Scientist: The site on transcription elongation factor Spt5 offers an exposed strand edge, flanked by hydrophobic patches and charged side chains. How can a 63-residue minibinder satisfy all three?

Target: MPESKFFIIRTTGGQEHTVARLIENRIAIKNIGILSVLVLDNMKGYIIIEAMDGNALIEALSGLKHVRGQLKGEMDFKDIEGMLIKKPAVSELAVDDVVEIIGGPFKGMKARITRVDYDKQEARVVLLDAQYQLPVTIDTNYLKLLQKASQQQKAE

Starting binder: SLFRELAKRGLRLFIYYDASGRKLYIRIIDLRRGGRRYRLTVSAAESPEEIRREAIEFVERNQ

The two are predicted to dock like this:
């Protein structure tokens, strides 16, 4: 089975749900090679469509109101996965937890949490990979939990 | 991909994501059952595999 592709479609702002529902109704009647449709409410004026190929995409969109065009380029499932995965809630992060930084200038480094600001969704961390314990404040969206503080006693 | 596995079962998913990160509103079309439609809400999804499992289980419970 050939691998499907994700396409970004421009819509009239505020009509993302409308377009998705029109596609839903079309697919319910006719087996078009559309596998999924994603509407992200933080991405106004766009929807993401998973299709077998460009011809299936054209068939699904033909004649629909509020479709403004297709952005060039395709997305992988890895790109979509990152949009759908729940990031750890700030309440799941605690002092002395070990984390990996997954974005920004310190990407790829490991750190220990020294303080969590639950209201701002930020954490103060100390980089473990540096010769000195360098403090940095990082958006918790860029942190991946590696080890809870209670689990560090097992690290032998 | 995880959505391809659902498609192989005849399921097509329409996912509406709440930007607060709290809920996924999922509409499912089951093409193997004449386009029968299902609606569910999945909160706090931690992985794409969880979305697949929830969708399959919901359809199976409501056949």

Colleague: All structures and outcomes here are computed, with each edit judged from a modelled interface rather than measured. Every candidate edits the parent, the best binder so far, and replaces it only if predicted binding improves.

Scientist: What does L13W+D18H do? Binder L13 pairs its backbone with target L35 and V37, while D18 sits near the target's like-charged D41.

Colleague: Predicted binding is reduced. W13 keeps the pairing and adds target S36, H18 grazes D41, and binder P48 loses target F77. Neither edit can be blamed alone.

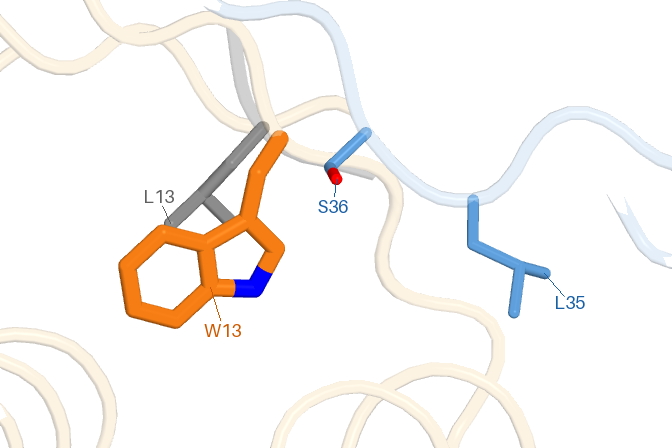
L13W beside target L35 and S36, with the old side chain gray, the new one orange and target residues blue. Throughout, dashed lines are the polar contacts of just the one model drawn; the discussion ignores those that don't recur across predictions.

Scientist: And A45Y? That loop alanine only brushes target L84, I85 and K86.

Colleague: The predicted effect is neutral. Y45 rests against K86, but binder Y17 loses its backbone bond to target D41, perhaps offsetting the gain.

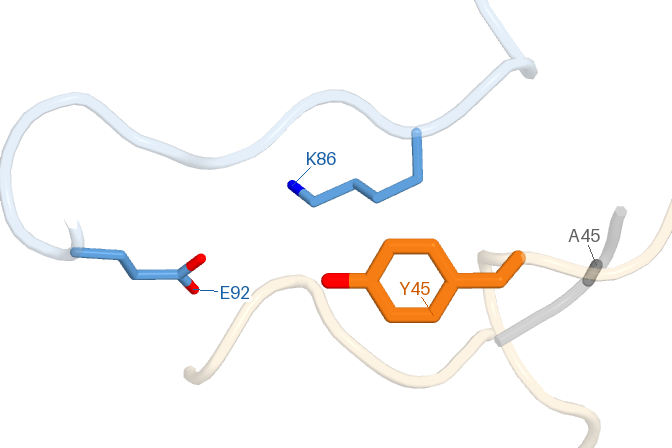
A45Y with target K86 and E92.

Scientist: What about S1N, where the serine lies against target F77?

Colleague: It is predicted to be harmless. Asparagine, also small and polar, keeps that contact.

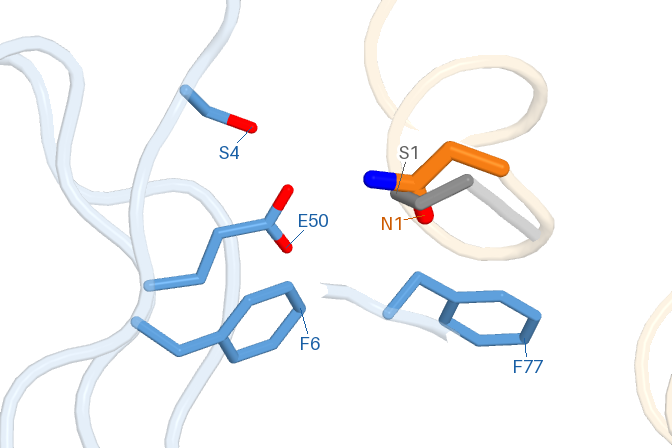
S1N with target F6, E50 and F77.

Scientist: R4T replaces a first-helix arginine that hydrogen-bonds to the backbone of target M1. What follows?

Colleague: Predicted binding is unchanged. T4 touches M1 instead, and binder S1 gains a hydrogen bond to target E50, which may compensate.

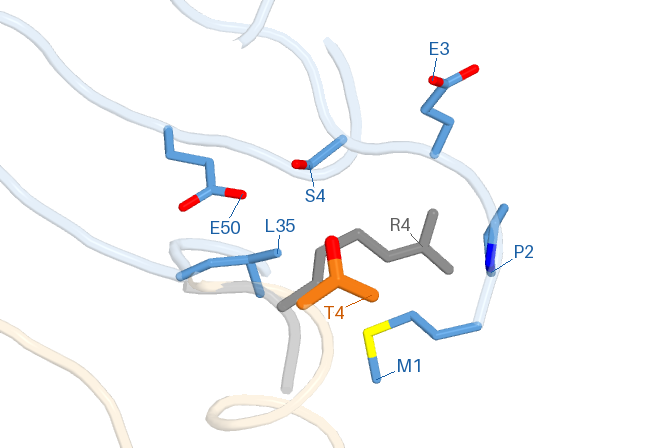
R4T with target M1, L35 and E50.

Scientist: How does F14Y+R27L fare? Binder F14 contacts target A20, I23, E24, I27 and V37, and binder R27 lies against the target's positive R21.

Colleague: The predicted effect is strongly negative. No reliable pose emerges, so contacts cannot explain it. Burying tyrosine's hydroxyl could be costly, but the edits are not separated.

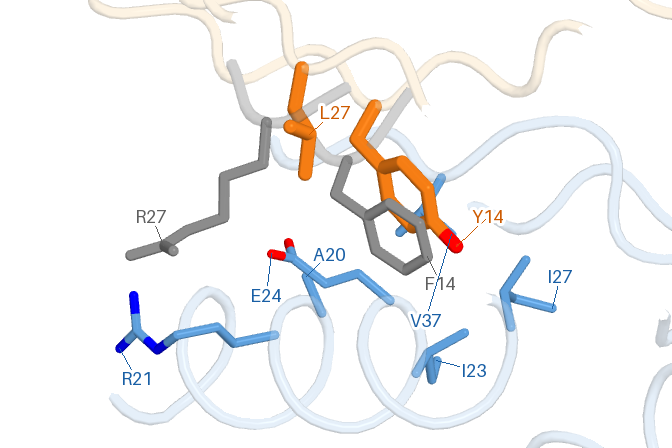
F14Y+R27L with target A20, R21, E24 and V37.

Scientist: And L2M+Y17A? Binder L2 touches target F77, while Y17, on the first strand, pairs with target V39 and D41 and leans on L40.

Colleague: Predicted binding is improved, making this the parent. M2 keeps F77, and A17 keeps the pairing without the L40 contact. Binder S1, R4 and I15 gain target E50, L35 and L38 respectively, though some backbone bonds elsewhere disappear. Removing the ring may let the strand settle, but either edit could be responsible.

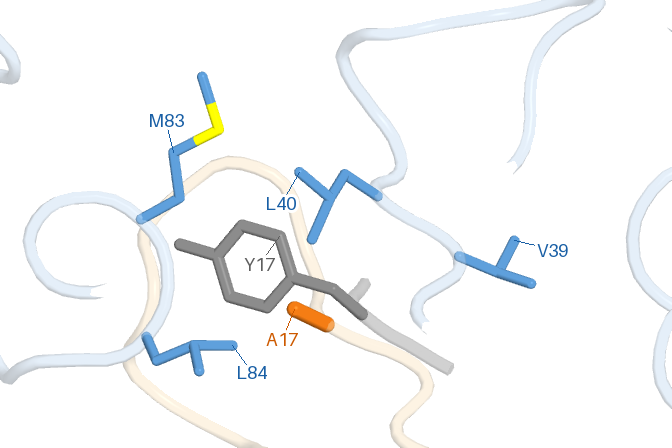
Y17A with target V39, L40 and L84.

Scientist: What of R4T+G21E? R4 now contacts target M1, P2 and L35, and the loop glycine skims target M83 through K86.

Colleague: The pair is predicted to be harmless. T4 only grazes the target, and E21 finds no lasting partner. Backbone pairing returns at binder L13 and goes at A45, possibly an even trade.

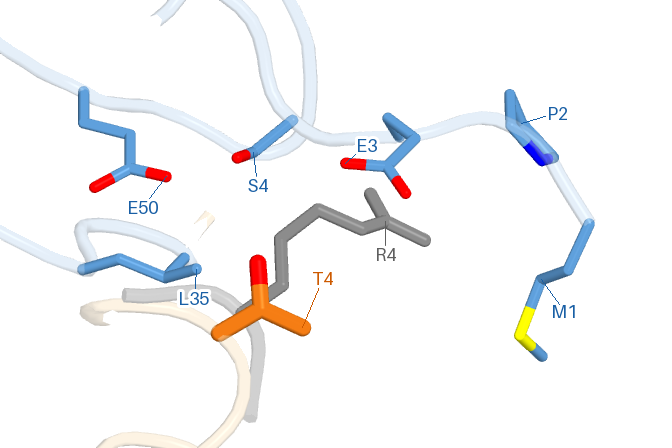
R4T with target M1, P2 and L35.

Scientist: Then R4D+I51F? It changes the same arginine, plus a second-helix isoleucine just within reach of target L84 and I85.

Colleague: Predicted binding is sharply reduced. D4 sits near target E50, which loses its bond to binder S1, and F51 makes no stable contact. Since threonine is tolerated at position 4, repulsion between the acids is plausible, though F51 may contribute.

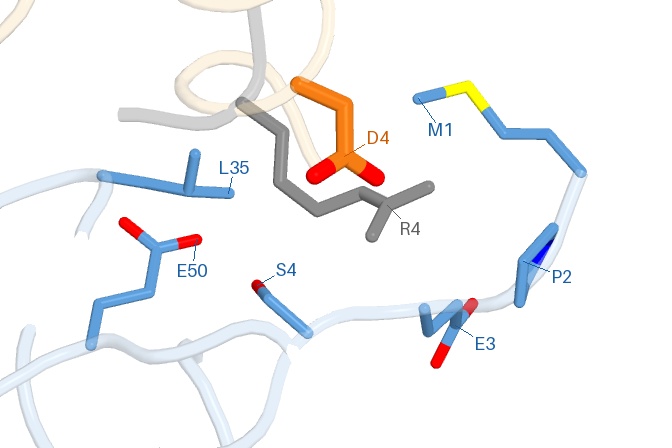
R4D with target M1, L35 and E50.

Scientist: What happens with F14V? The ring lies against target V37 and the helix from A20 to I27.

Colleague: The predicted effect is positive, and this candidate becomes the parent. V14 touches only target E24 and V37, but binder L13 regains its pairing with target L35, and binder L31 reaches target I27 and N31. A compact, strand-favoring side chain probably lets its neighbors approach.

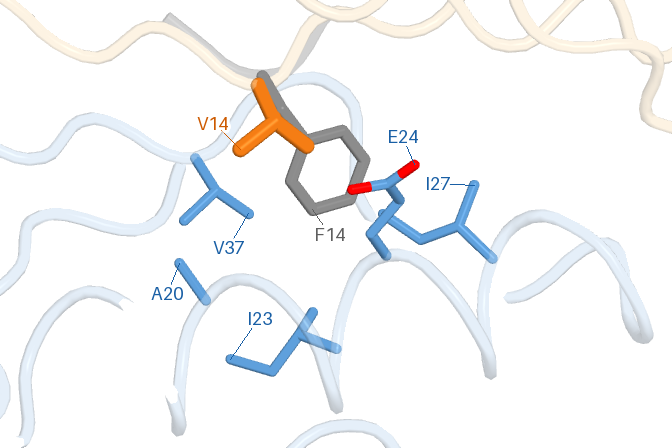
F14V with target A20, E24, I27 and V37.

Scientist: And R27Y? In this parent, that second-strand arginine forms a salt bridge with target E24.

Colleague: Predicted binding is unchanged. Y27 hardly reaches E24, suggesting the bridge is dispensable.

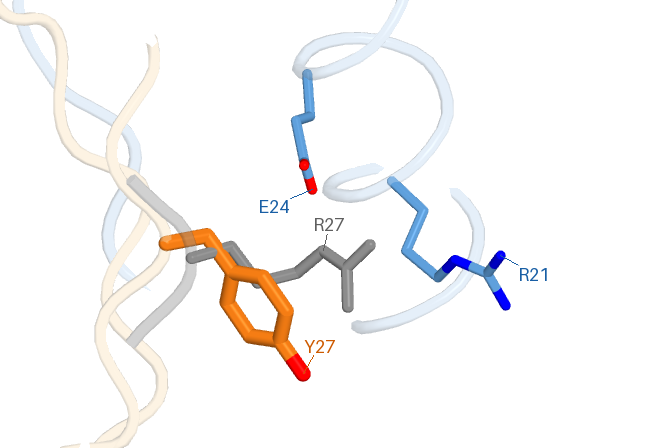
R27Y with target R21 and E24.

Scientist: R27G+E46Y changes that arginine and a loop glutamate that brushes target I85 and K86. What is the result?

Colleague: This is predicted to be harmful. Neither new residue holds a contact, binder L24 loses target L84, and binder A45 loses its backbone bond to K86. Glycine may loosen the strand, although its effect is not isolated.

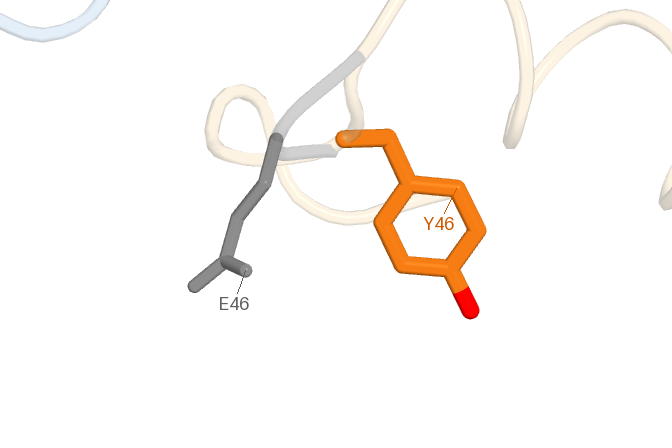
E46Y, with the old binder laid onto the new pose and no target residue close enough to draw.

Scientist: What about S1N+A45Y? S1 now contacts target E50 and F77, and A45 pairs its backbone with target K86.

Colleague: Together they are predicted to be helpful, and both enter the parent. N1 keeps serine's contacts, Y45 trades the backbone bond for packing against target K86 and P88, and binder R4 regains bonds to the backbone of target M1 and P2. Each edit is neutral on the starting binder, so the benefit seems to depend on their combination or on the intervening edits.

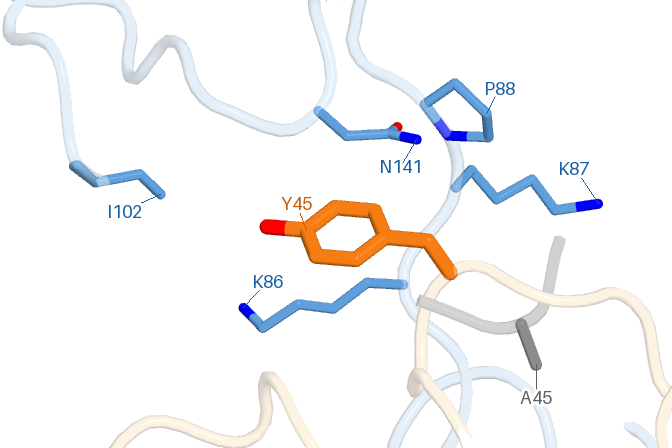
A45Y with target K86 and P88, the old binder laid onto the new pose.

Scientist: And F3Y+R4L? Binder F3 nestles among target F6, S36, L38, E50 and F77, while R4 holds target M1, P2 and L35.

Colleague: Predicted binding is greatly reduced. Y3 loses S36 and L38, L4 merely grazes L35, and binder N1 loses its bond to E50. The largely hydrophobic pocket may disfavor a hydroxyl, but leucine could share the blame.

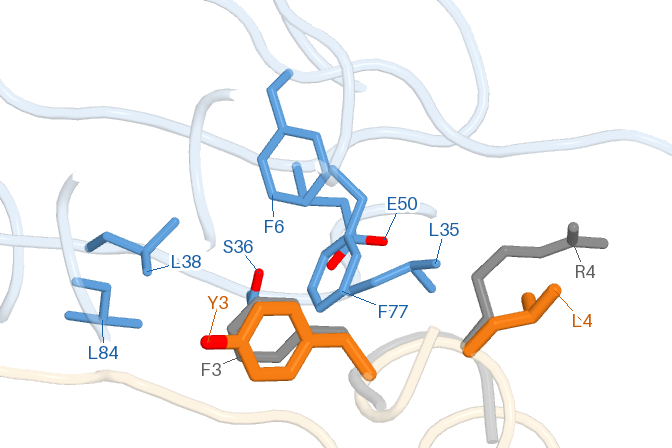
F3Y+R4L with target F6, L35, L38 and F77.

Scientist: How about A7Q+R12M? Both old residues touch target L35, and R12 also contacts target I27 and hydrogen-bonds to the I34 backbone.

Colleague: The predicted effect is strongly negative. Q7 bonds to target E50, and M12 keeps the packing without the hydrogen bond. Binder F3 loses E50, and R4 loses its bonds to the target backbone. Glutamine may displace the helix, or the R12 bond may matter.

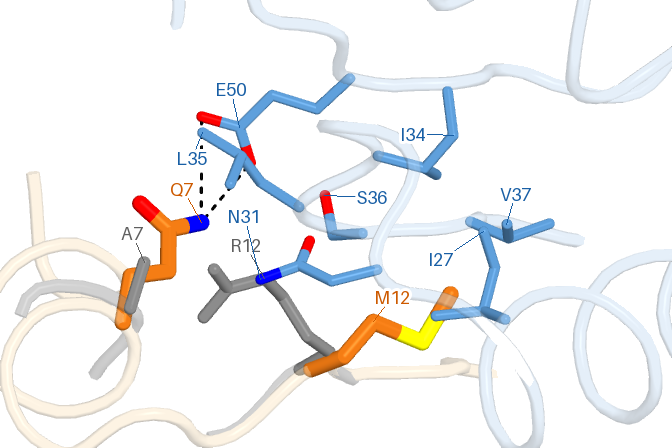
A7Q+R12M with target I27, I34, L35 and E50.

Scientist: What does R37I+P48S do? Binder R37 makes a salt bridge to target E24 and a hydrogen bond to N25, and P48 rests on target F77, E81 and I85.

Colleague: It leaves predicted binding unchanged. I37 still touches E24, and S48 hydrogen-bonds to E81, so these positions appear adaptable.

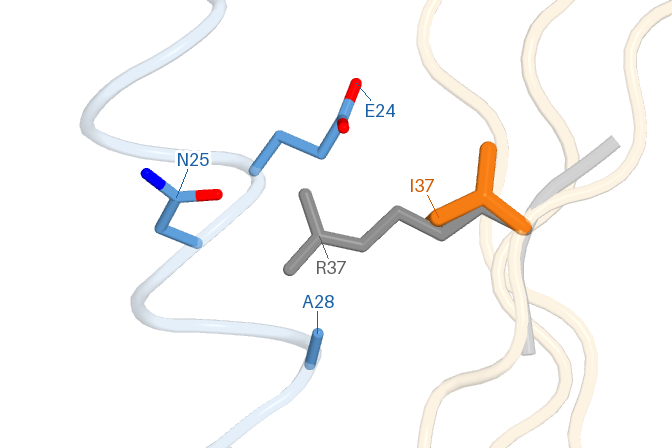
R37I with target E24, N25 and A28.

Scientist: And D18R, where the loop aspartate scarcely meets target D41?

Colleague: The predicted effect is neutral. R18 lies against D41 and makes a backbone hydrogen bond with target K86, and binder A19 gains contacts too. These additions do not explain the lack of benefit.

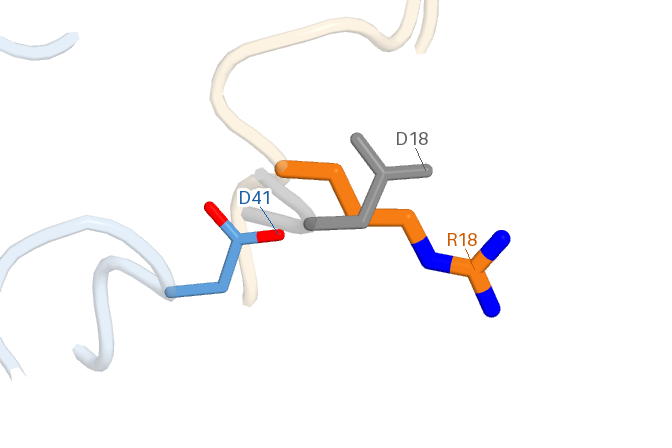
D18R with target D41.

Scientist: Which design is best overall?

Colleague: The one carrying S1N+L2M+F14V+Y17A+A45Y. Its predicted binding is greatly improved over the start, with a confidently modelled interface.

Final binder: NMFRELAKRGLRLVIYADASGRKLYIRIIDLRRGGRRYRLTVSAYESPEEIRREAIEFVERNQ

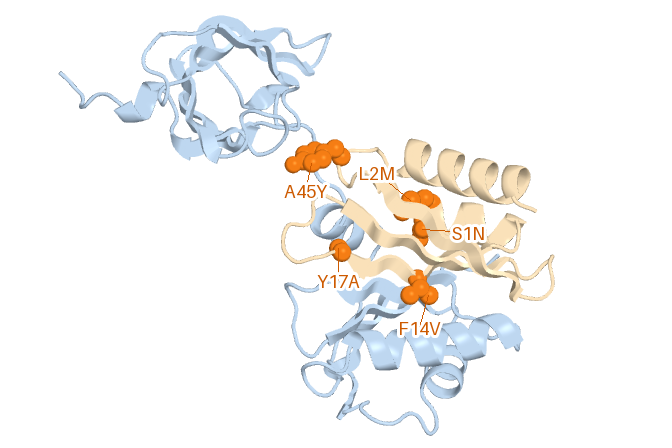
The final complex, with the target pale blue, the binder pale orange and changed side chains as orange spheres.

Scientist: So what does this target want?

Colleague: The predictions favor a binder strand, positions 13 to 17, pairing with target L35 through D41, with compact side chains at 14 and probably 17. Around it, the best design places F3 in the pocket by target F6 and F77, a small polar residue at 1 by target E50, R12 at the target's I34 backbone, and Y45 against target K86 and P88.

The salt bridges from binder 27 and 37 each seem replaceable, and extra contacts alone guarantee nothing. The predictions caution against an acid at binder position 4, tyrosine at 3 or 14, tryptophan at 13, glycine at 27, and A7Q+R12M, though each warning rests on paired edits.